# Side-chain changes in a nanobody modelled against a Rhizobium DUF6894 protein

The site considered here, on a DUF6894 domain-containing protein from Rhizobium, posed a mixed chemical problem. Its helices and strands placed leucine, methionine and phenylalanine side chains among many glutamates and aspartates. A binder had to cover the nonpolar surface without taking water away from carboxylates for which it offered no partner.

Target sequence: MLYYFNLCSDDWIDIDQQGVDLPTLEDARREADRAAREMVAELVLENRRIDGLRFEIADQDGNRLETVRFRDVIRFE

Starting nanobody: QLQLVESGGGLVQAGGSMRLSCAASRNIIYWHMGWHRQAPGKQRELVAKIYQGNTDYADSVKGRFTISRDNTKNTVYLQMNSLKVEDTAVYYCAAIFGNGLLDYWGQGTQVTVSS

Modelled complex:
């Protein structure tokens, strides 16, 4: 199934018009988590804030299926 | 940190073709990738950009230049056809995230078009 990974902030949105073909929503969540972790690493190195950043996973009809927040992909415990 | 290395520049005759490459040190799927150029005494200008299959070009290069990427090689390309002397510049690869929240630039590659 084709999943779209929209990158969102409070001030802007980067719409994914291409999408990624993945077997399940769980696979899409894993991809968003992996991508968010990579981005968080770069943001930390550059001393940038990560609050408010998230992936919004959508289907081809634009229905929002899941949200993966950047702040939630970091382990503190 | 994301590193960008340009290659493919050099000397070419007007009317000729050249392909630039920009190798990224890691995954670039969610980065706005682009080529900019700076001619002597001029400001740096956007030439072409690509994000998630969407492309955009400066008016001066439309129909002559094509940006593309290969995500399996973490590489972005600029195919330049029908080159003109006014295309002479240093060409820079750029990776931009979050509407400019992060931006990384290569060191540039010289393109010289002779008549």
């Amino acid at each position: 199934m084709l999943y779209y990974f929209n990158l969102c902030s409070d001030d802007w949105i980067d719409i994914d018009q291409q999408g990624v073909d993945l077997p399940t929503l769980e696979d899409a969540r894993r991809e968003a988590d992996r991508a968010a972790r990579e981005m968080v690493a770069e943001l930390v190195l550059e001393n940038r804030r990560i609050d408010g950043l998230r992936f919004e996973i959508a289907d081809q009809d634009g229905n929002r299926l899941e949200t993966v927040r950047f702040r939630d992909v970091i382990r503190f415990e | 940190q994301l590193q960008l290395v340009e290659s493919g520049g050099g000397l070419v005759q007007a009317g000729g073709s050249m392909r630039l490459s920009c190798a990224a040190s890691r995954n670039i799927i969610y980065w706005h990738m682009g080529w900019h150029r700076q001619a002597p005494g001029k400001q740096r200008e956007l030439v072409a950009k690509i994000y998630q299959g969407n492309t955009d070009y400066a008016d001066s290069v439309k129909g002559r230049f094509t940006i593309s990427r290969d995500n399996t090689k973490n590489t972005v390309y600029l195919q330049m056809n029908s080159l003109k002397v006014e295309d002479t510049a240093v060409y820079y690869c750029a990776a931009i995230f979050g509407n400019g929240l992060l931006d990384y630039w290569g060191q540039g590659t010289q393109v010289t078009v002779s008549s």

All structures were computed, and every statement about binding rested on a prediction rather than a measurement. Each candidate was made from the best design so far, and residues were numbered sequentially along each chain, without an antibody numbering scheme.

## M to A at position 33 and Q to R at position 52

With A33 and R52, the candidate was expected to be a stronger binder than the starting design. In CDR2, Q52 had rested against target D16. Arginine added a salt bridge to that aspartate, lay against target Q18 and formed main-chain hydrogen bonds with target Q17 and Q18, although binder G53 lost its bond to Q18. Position 33 in CDR1 made no lasting contact in either form. Charge pairing was thus a plausible explanation, but the changes were not separated. Both were carried forward.

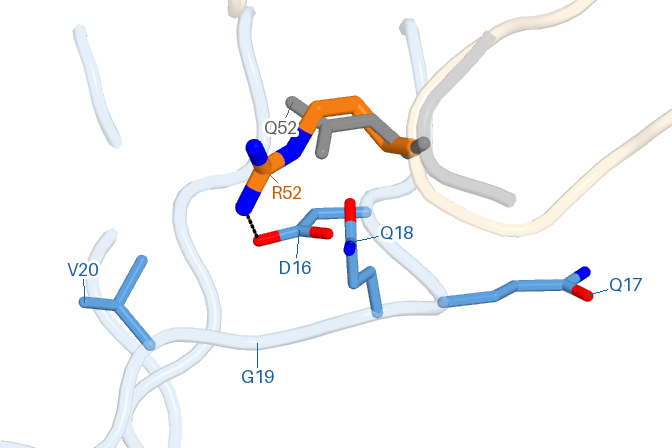
Q to R at position 52, with the old side chain gray, the new one orange and target residues D16 through V20 blue. These views use one predicted model apiece and draw its polar contacts as dashes; the text goes by what most predictions agree on, which may be fewer bonds.

## H to Y at position 32

Tyrosine at position 32 gave a predicted weaker binder and was not kept. The CDR1 histidine had both touched and hydrogen-bonded to target D14, whereas tyrosine only touched it. The longer side chain probably misplaced its donor group, and new contacts elsewhere with target E31 and I15 did not compensate.

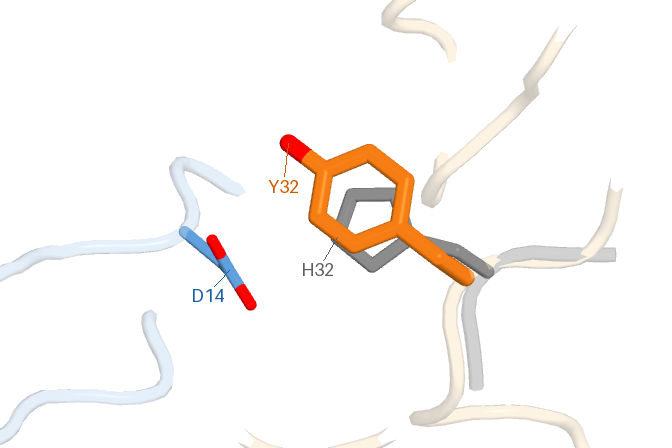
H to Y at position 32, beside target D14.

## G to S at position 53 and D to E at position 103

Introducing S53 and E103 left the expected binding about the same. In CDR2, glycine had only grazed target Q18, while serine settled against it and made a backbone hydrogen bond. However, binder R52 lost both main-chain bonds and binder N54 its packing with target Q17, suggesting an even exchange. Neither acid at CDR3 position 103 engaged the target steadily. The pair was not adopted.

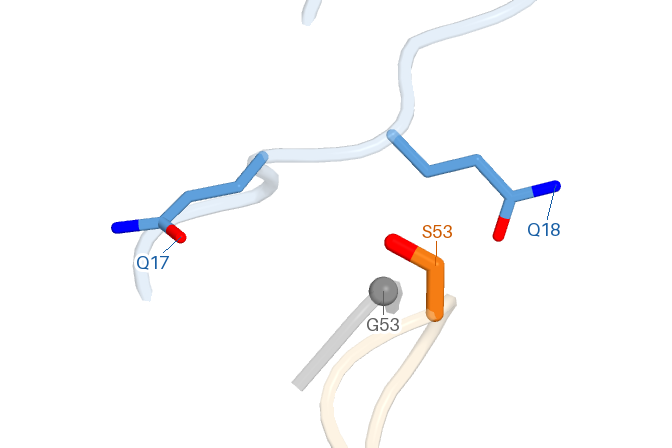
G to S at position 53, near target Q17 and Q18.

## Y to V at position 30

The V30 candidate was expected to be a much weaker binder and was discarded. In CDR1, the tyrosine had covered target F5, A35, M39 and F55 while hydrogen-bonding to target E31. No reliable arrangement of the complex emerged with valine, which was presumably too short to fill this patch and had no hydroxyl for the glutamate.

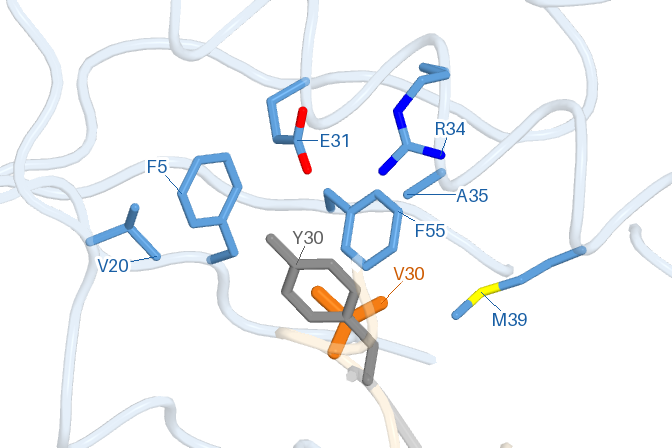
Y to V at position 30, among target residues including F5, E31, A35, M39 and F55.

## Y to N at position 104

Asparagine at position 104 made little difference to predicted binding. The CDR3 tyrosine had lain against target E42 and E46 and hydrogen-bonded to both. Asparagine scarcely reached E42, and binder L101 also lost its bond to target R48. The contacts did not explain why these losses were tolerated. Y104 remained in place.

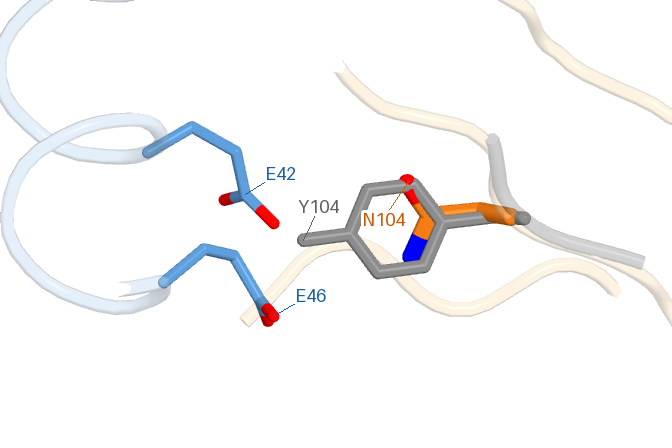
Y to N at position 104, facing target E42 and E46.

## N to G at position 54 and G to P at position 100

A stronger binder was expected from G54 and P100 together, and this became the best design so far. Neither new residue contacted the target consistently, and the hydrogen bond from binder N54 to target Q17 disappeared. Binder R52 gained hydrogen bonds to target Q18 and the G19 backbone, while binder H32 and Y51 lost packing against target D14. Glycine may have let CDR2 adjust, or proline may have stiffened CDR3, but neither effect was isolated.

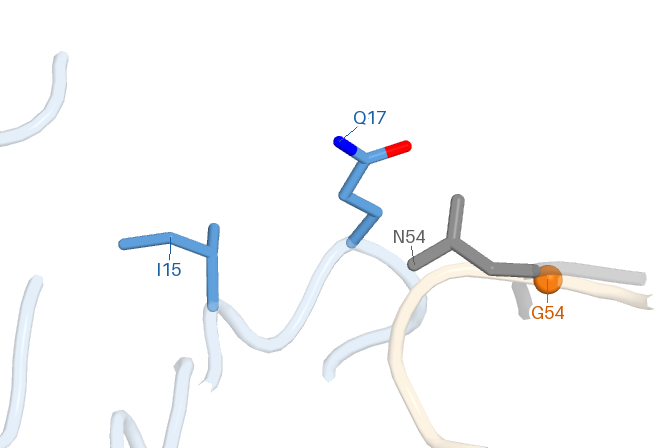
N to G at position 54, near target I15 and Q17.

## F to I at position 97

Isoleucine at position 97 was predicted to strengthen binding and was carried forward. The CDR3 phenylalanine had touched target L7, M39, L43 and F70. Isoleucine kept M39 and took over the contact with target W12 from binder N99, while binder H32 regained its packing against target D14. A compact, branched side chain apparently suited this nonpolar surface better, even though it reached less of it.

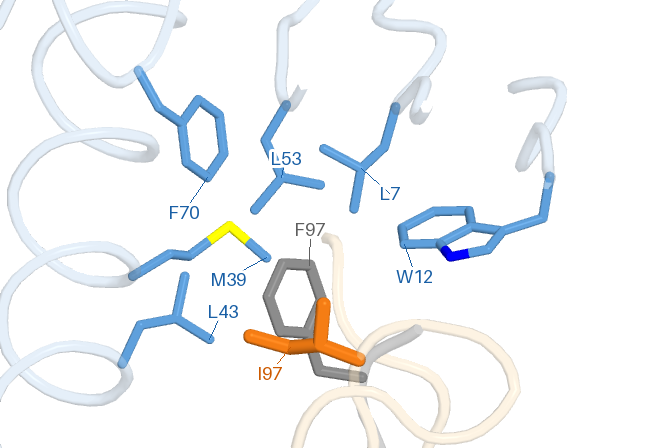
F to I at position 97, with target L7, W12, M39, L43, L53 and F70.

## G to H at position 53 and Y to A at position 104

Combining H53 with A104 yielded what was expected to be a far weaker binder, so neither was kept. Binder G53 had brushed target I15 and Q17, and binder Y104 had covered target E42 and E46. The new complex could not be modelled with confidence. Since asparagine had been tolerated at 104, crowding at 53 seemed plausible, though unproven.

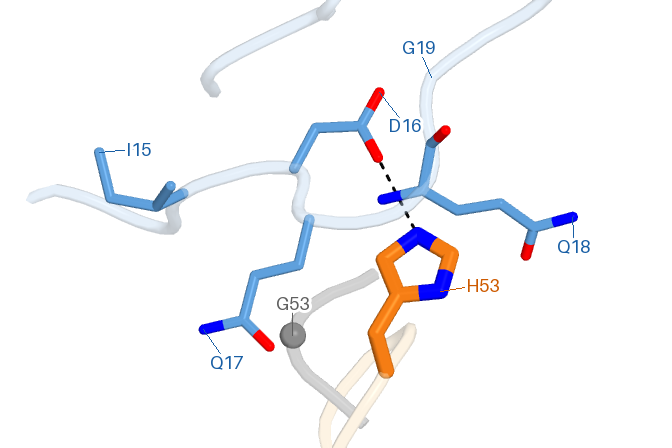
G to H at position 53, alongside target I15 through G19.

## I to R at position 29 and R to N at position 52

Predicted binding fell sharply with R29 and N52, and the pair was dropped. In CDR1, I29 had hardly touched target R34, whereas the new arginine formed a salt bridge with target D16 and met Q18. Binder N52 still touched D16 but lacked the old arginine's salt bridge and its bonds to target Q18 and G19. Supplying the charge from another loop was evidently not enough in this combination.

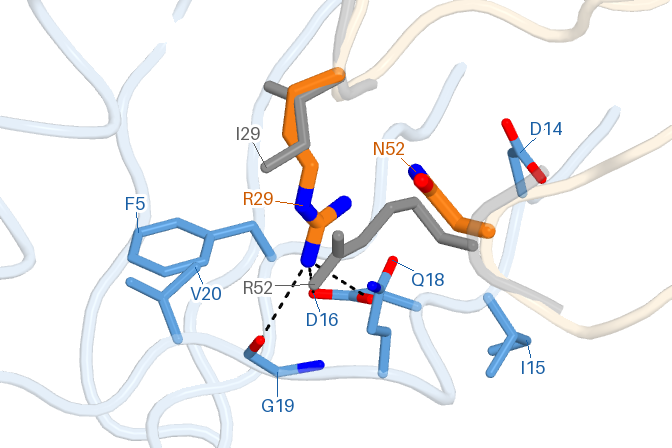
R to N at position 52 and I to R at position 29, with target residues including D16, Q18 and G19.

## N to H at position 27

With histidine at position 27, the nanobody was expected to be a weaker binder, and N27 stayed. This CDR1 asparagine had made only glancing contact with target R34 and E38. Histidine hydrogen-bonded to the former and rested on the latter, so the contacts alone did not account for the decline.

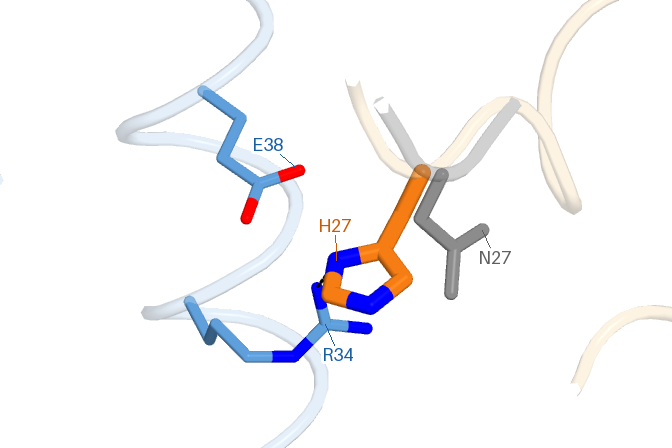
N to H at position 27, beside target R34 and E38.

## Y to D at position 30

Aspartate at position 30 produced a much weaker predicted binder and was rejected. It formed a salt bridge with target R34 and touched M39, but gave up the tyrosine's contacts with target F5, E31, A35 and F55. Binder W31 also lost target M39, and binder R52 lost target Q18. As with valine, the missing ring was a likely cause, perhaps aggravated by a negative charge in nonpolar and acidic surroundings.

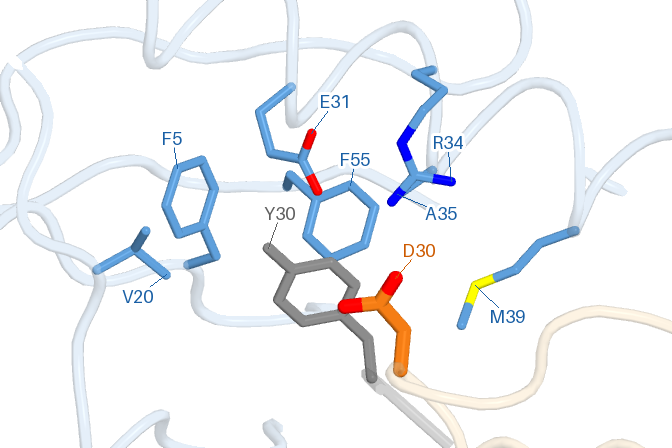
Y to D at position 30, among target residues including F5, E31, R34, M39 and F55.

## R to N at position 52

On its own, N52 was expected to make a far weaker binder, so arginine was retained. Asparagine preserved the packing against target D16 and the main-chain bond to Q17, but lost the salt bridge and the bonds to target Q18 and G19. A new main-chain bond between binder G53 and target I15 did not offset this. Both the reach and the charge of arginine probably mattered.

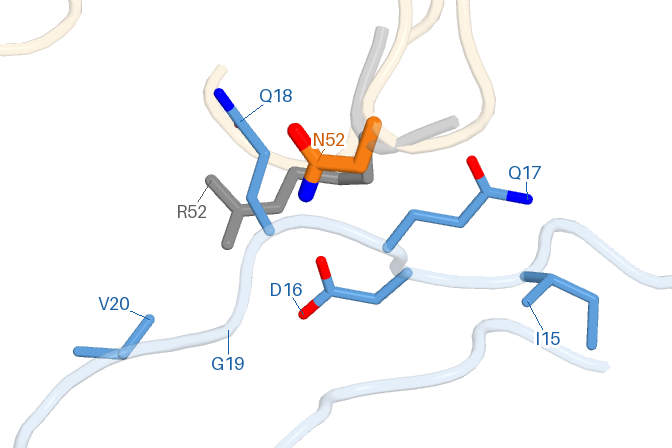
R to N at position 52, next to target I15 through V20.

## R to F at position 26 and I to F at position 97

Phenylalanines at both 26 and 97 greatly weakened the expected binding and were not adopted. In CDR1, F26 merely grazed target E38 where arginine had formed a salt bridge with E42. Binder Q1 and L2 also lost their hydrogen bonds to target E46 and E42. F97 recovered its earlier nonpolar contacts but reversed a favorable change, so both substitutions may have contributed.

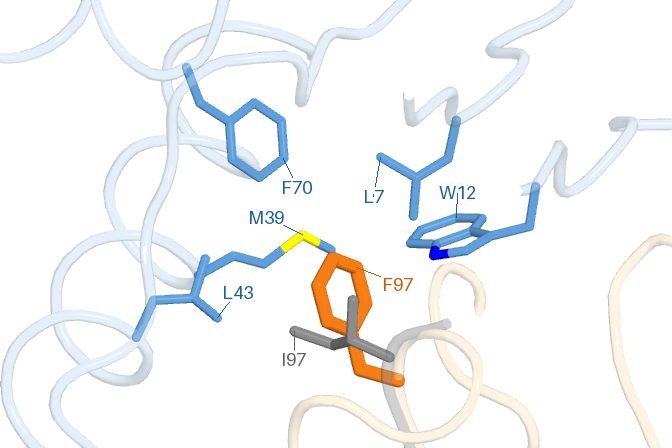
I to F at position 97, with target L7, W12, M39, L43 and F70.

## G to T at position 53 and I to F at position 97

The candidate carrying T53 and F97 was expected to be a much weaker binder and was set aside. Binder G53 had lain close to target I15 and Q17, and binder I97 against target W12 and M39, but their replacements had no dependable placement. Branched threonine may have strained CDR2, adding to the cost of restoring phenylalanine.

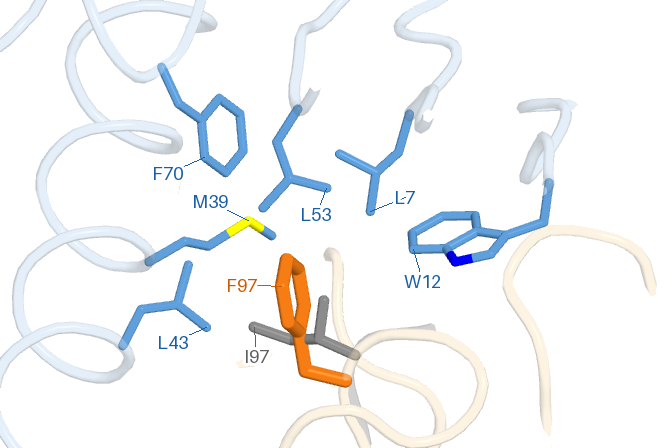
I to F at position 97, near target residues including W12, M39 and L43.

## W to Y at position 31 and R to S at position 52

A far weaker binder was predicted for Y31 with S52, and neither went forward. In CDR1, tyrosine kept the tryptophan's contact with target M39 but not with E42. Serine touched target D16 and made main-chain bonds to Q17 and Q18, yet could not form the salt bridge. The loss resembled that with N52, although a contribution from position 31 could not be excluded.

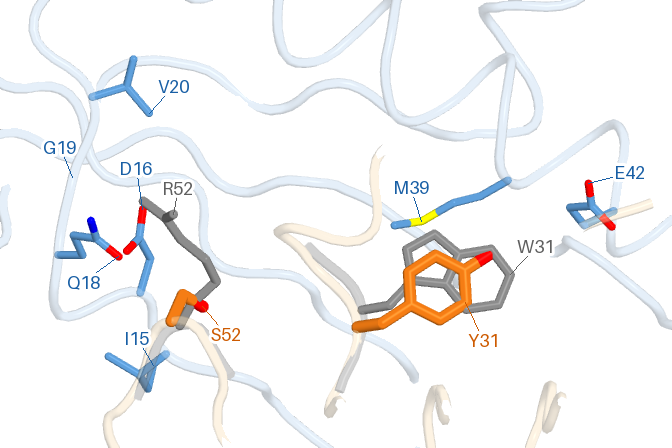
R to S at position 52 and W to Y at position 31, with target residues including D16, Q18, M39 and E42.

## R to I at position 26

The I26 candidate was expected to be a comparable binder and did not replace the best design so far. Isoleucine rested against target E42 in place of the arginine's salt bridge. That charge pair therefore seemed dispensable, possibly because packing substituted for it, and its loss alone was unlikely to explain the earlier result with F26.

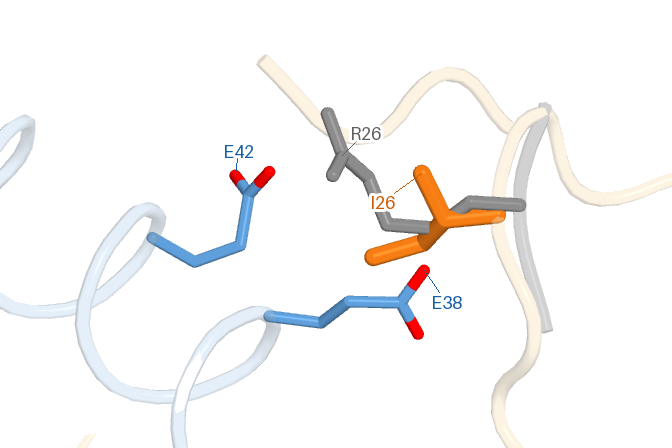
R to I at position 26, beside target E38 and E42.

## R to K at position 26 and R to Y at position 52

With K26 and Y52, expected binding was much weaker, and both arginines stayed. They had formed salt bridges with target E42 and D16, respectively, whereas the new complex was too uncertain to assign contacts. Because lysine conserved the charge at a position that had tolerated isoleucine, the loss of binder R52 was the likelier cause.

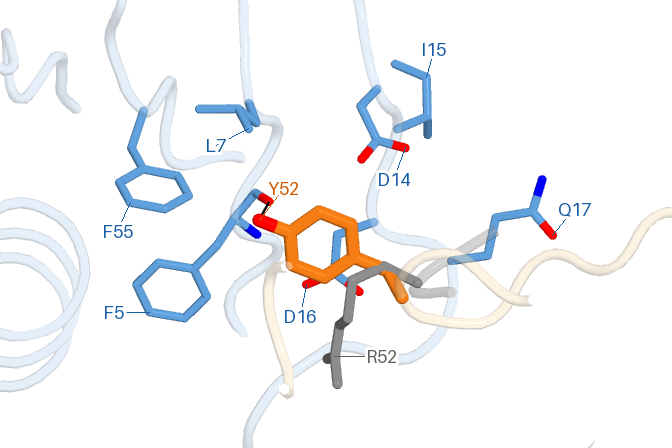
R to Y at position 52, near target residues including D14, I15, D16 and Q17.

## G to R at position 53

Arginine at position 53 was predicted to give a far weaker binder and was not kept. Glycine had lightly touched target I15 and Q17, and no trustworthy model of the complex emerged with arginine. Despite the nearby target aspartates, room or backbone freedom probably mattered more here than positive charge.

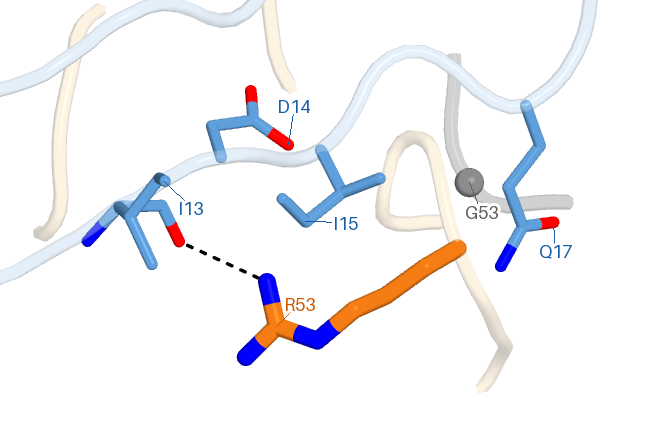
G to R at position 53, alongside target I13, D14, I15 and Q17.

## The combined changes at positions 33, 52, 54, 97 and 100

The best design overall combined M to A at position 33, Q to R at position 52, N to G at position 54, F to I at position 97 and G to P at position 100. It was expected to be a much stronger binder than the starting nanobody, and its interface was modelled with confidence.

Final nanobody: QLQLVESGGGLVQAGGSMRLSCAASRNIIYWHAGWHRQAPGKQRELVAKIYRGGTDYADSVKGRFTISRDNTKNTVYLQMNSLKVEDTAVYYCAAIIGNPLLDYWGQGTQVTVSS

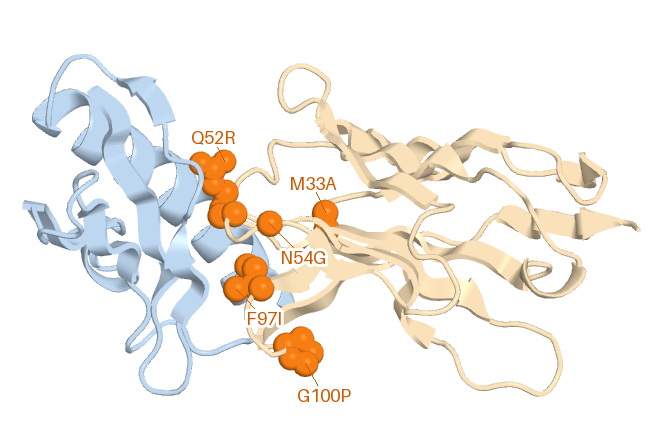
The final complex, with the target pale blue, the binder pale orange and side chains differing from the start as orange spheres.

## What the predictions favored

The predictions favored two anchors on the binder. Tyrosine at position 30 covered target F5, A35 and F55 while hydrogen-bonding to E31, and arginine at position 52 paired with target D16 while bonding to Q17, Q18 and G19. Every candidate that removed either anchor was expected to be a much weaker binder.

Around them, histidine was preferred to tyrosine at position 32, opposite target D14, and isoleucine to phenylalanine at position 97, against target W12 and M39. Binder G54 and P100 were favored as a pair, while A33 was never assessed alone. Binder W31, L101 and L102 covered the target helix around M39, E42 and L43, though their individual importance was not established. Positions 26 and 104 tolerated isoleucine and asparagine, respectively, despite losing bonds to target glutamates.

The predictions argued against histidine at position 27 and against bulk at position 53. At the latter, serine was tolerated in an earlier design, but arginine alone, and histidine or threonine alongside other changes, greatly weakened predicted binding. Although the site was acidic, positive charge appeared useful only where the side chain also fitted.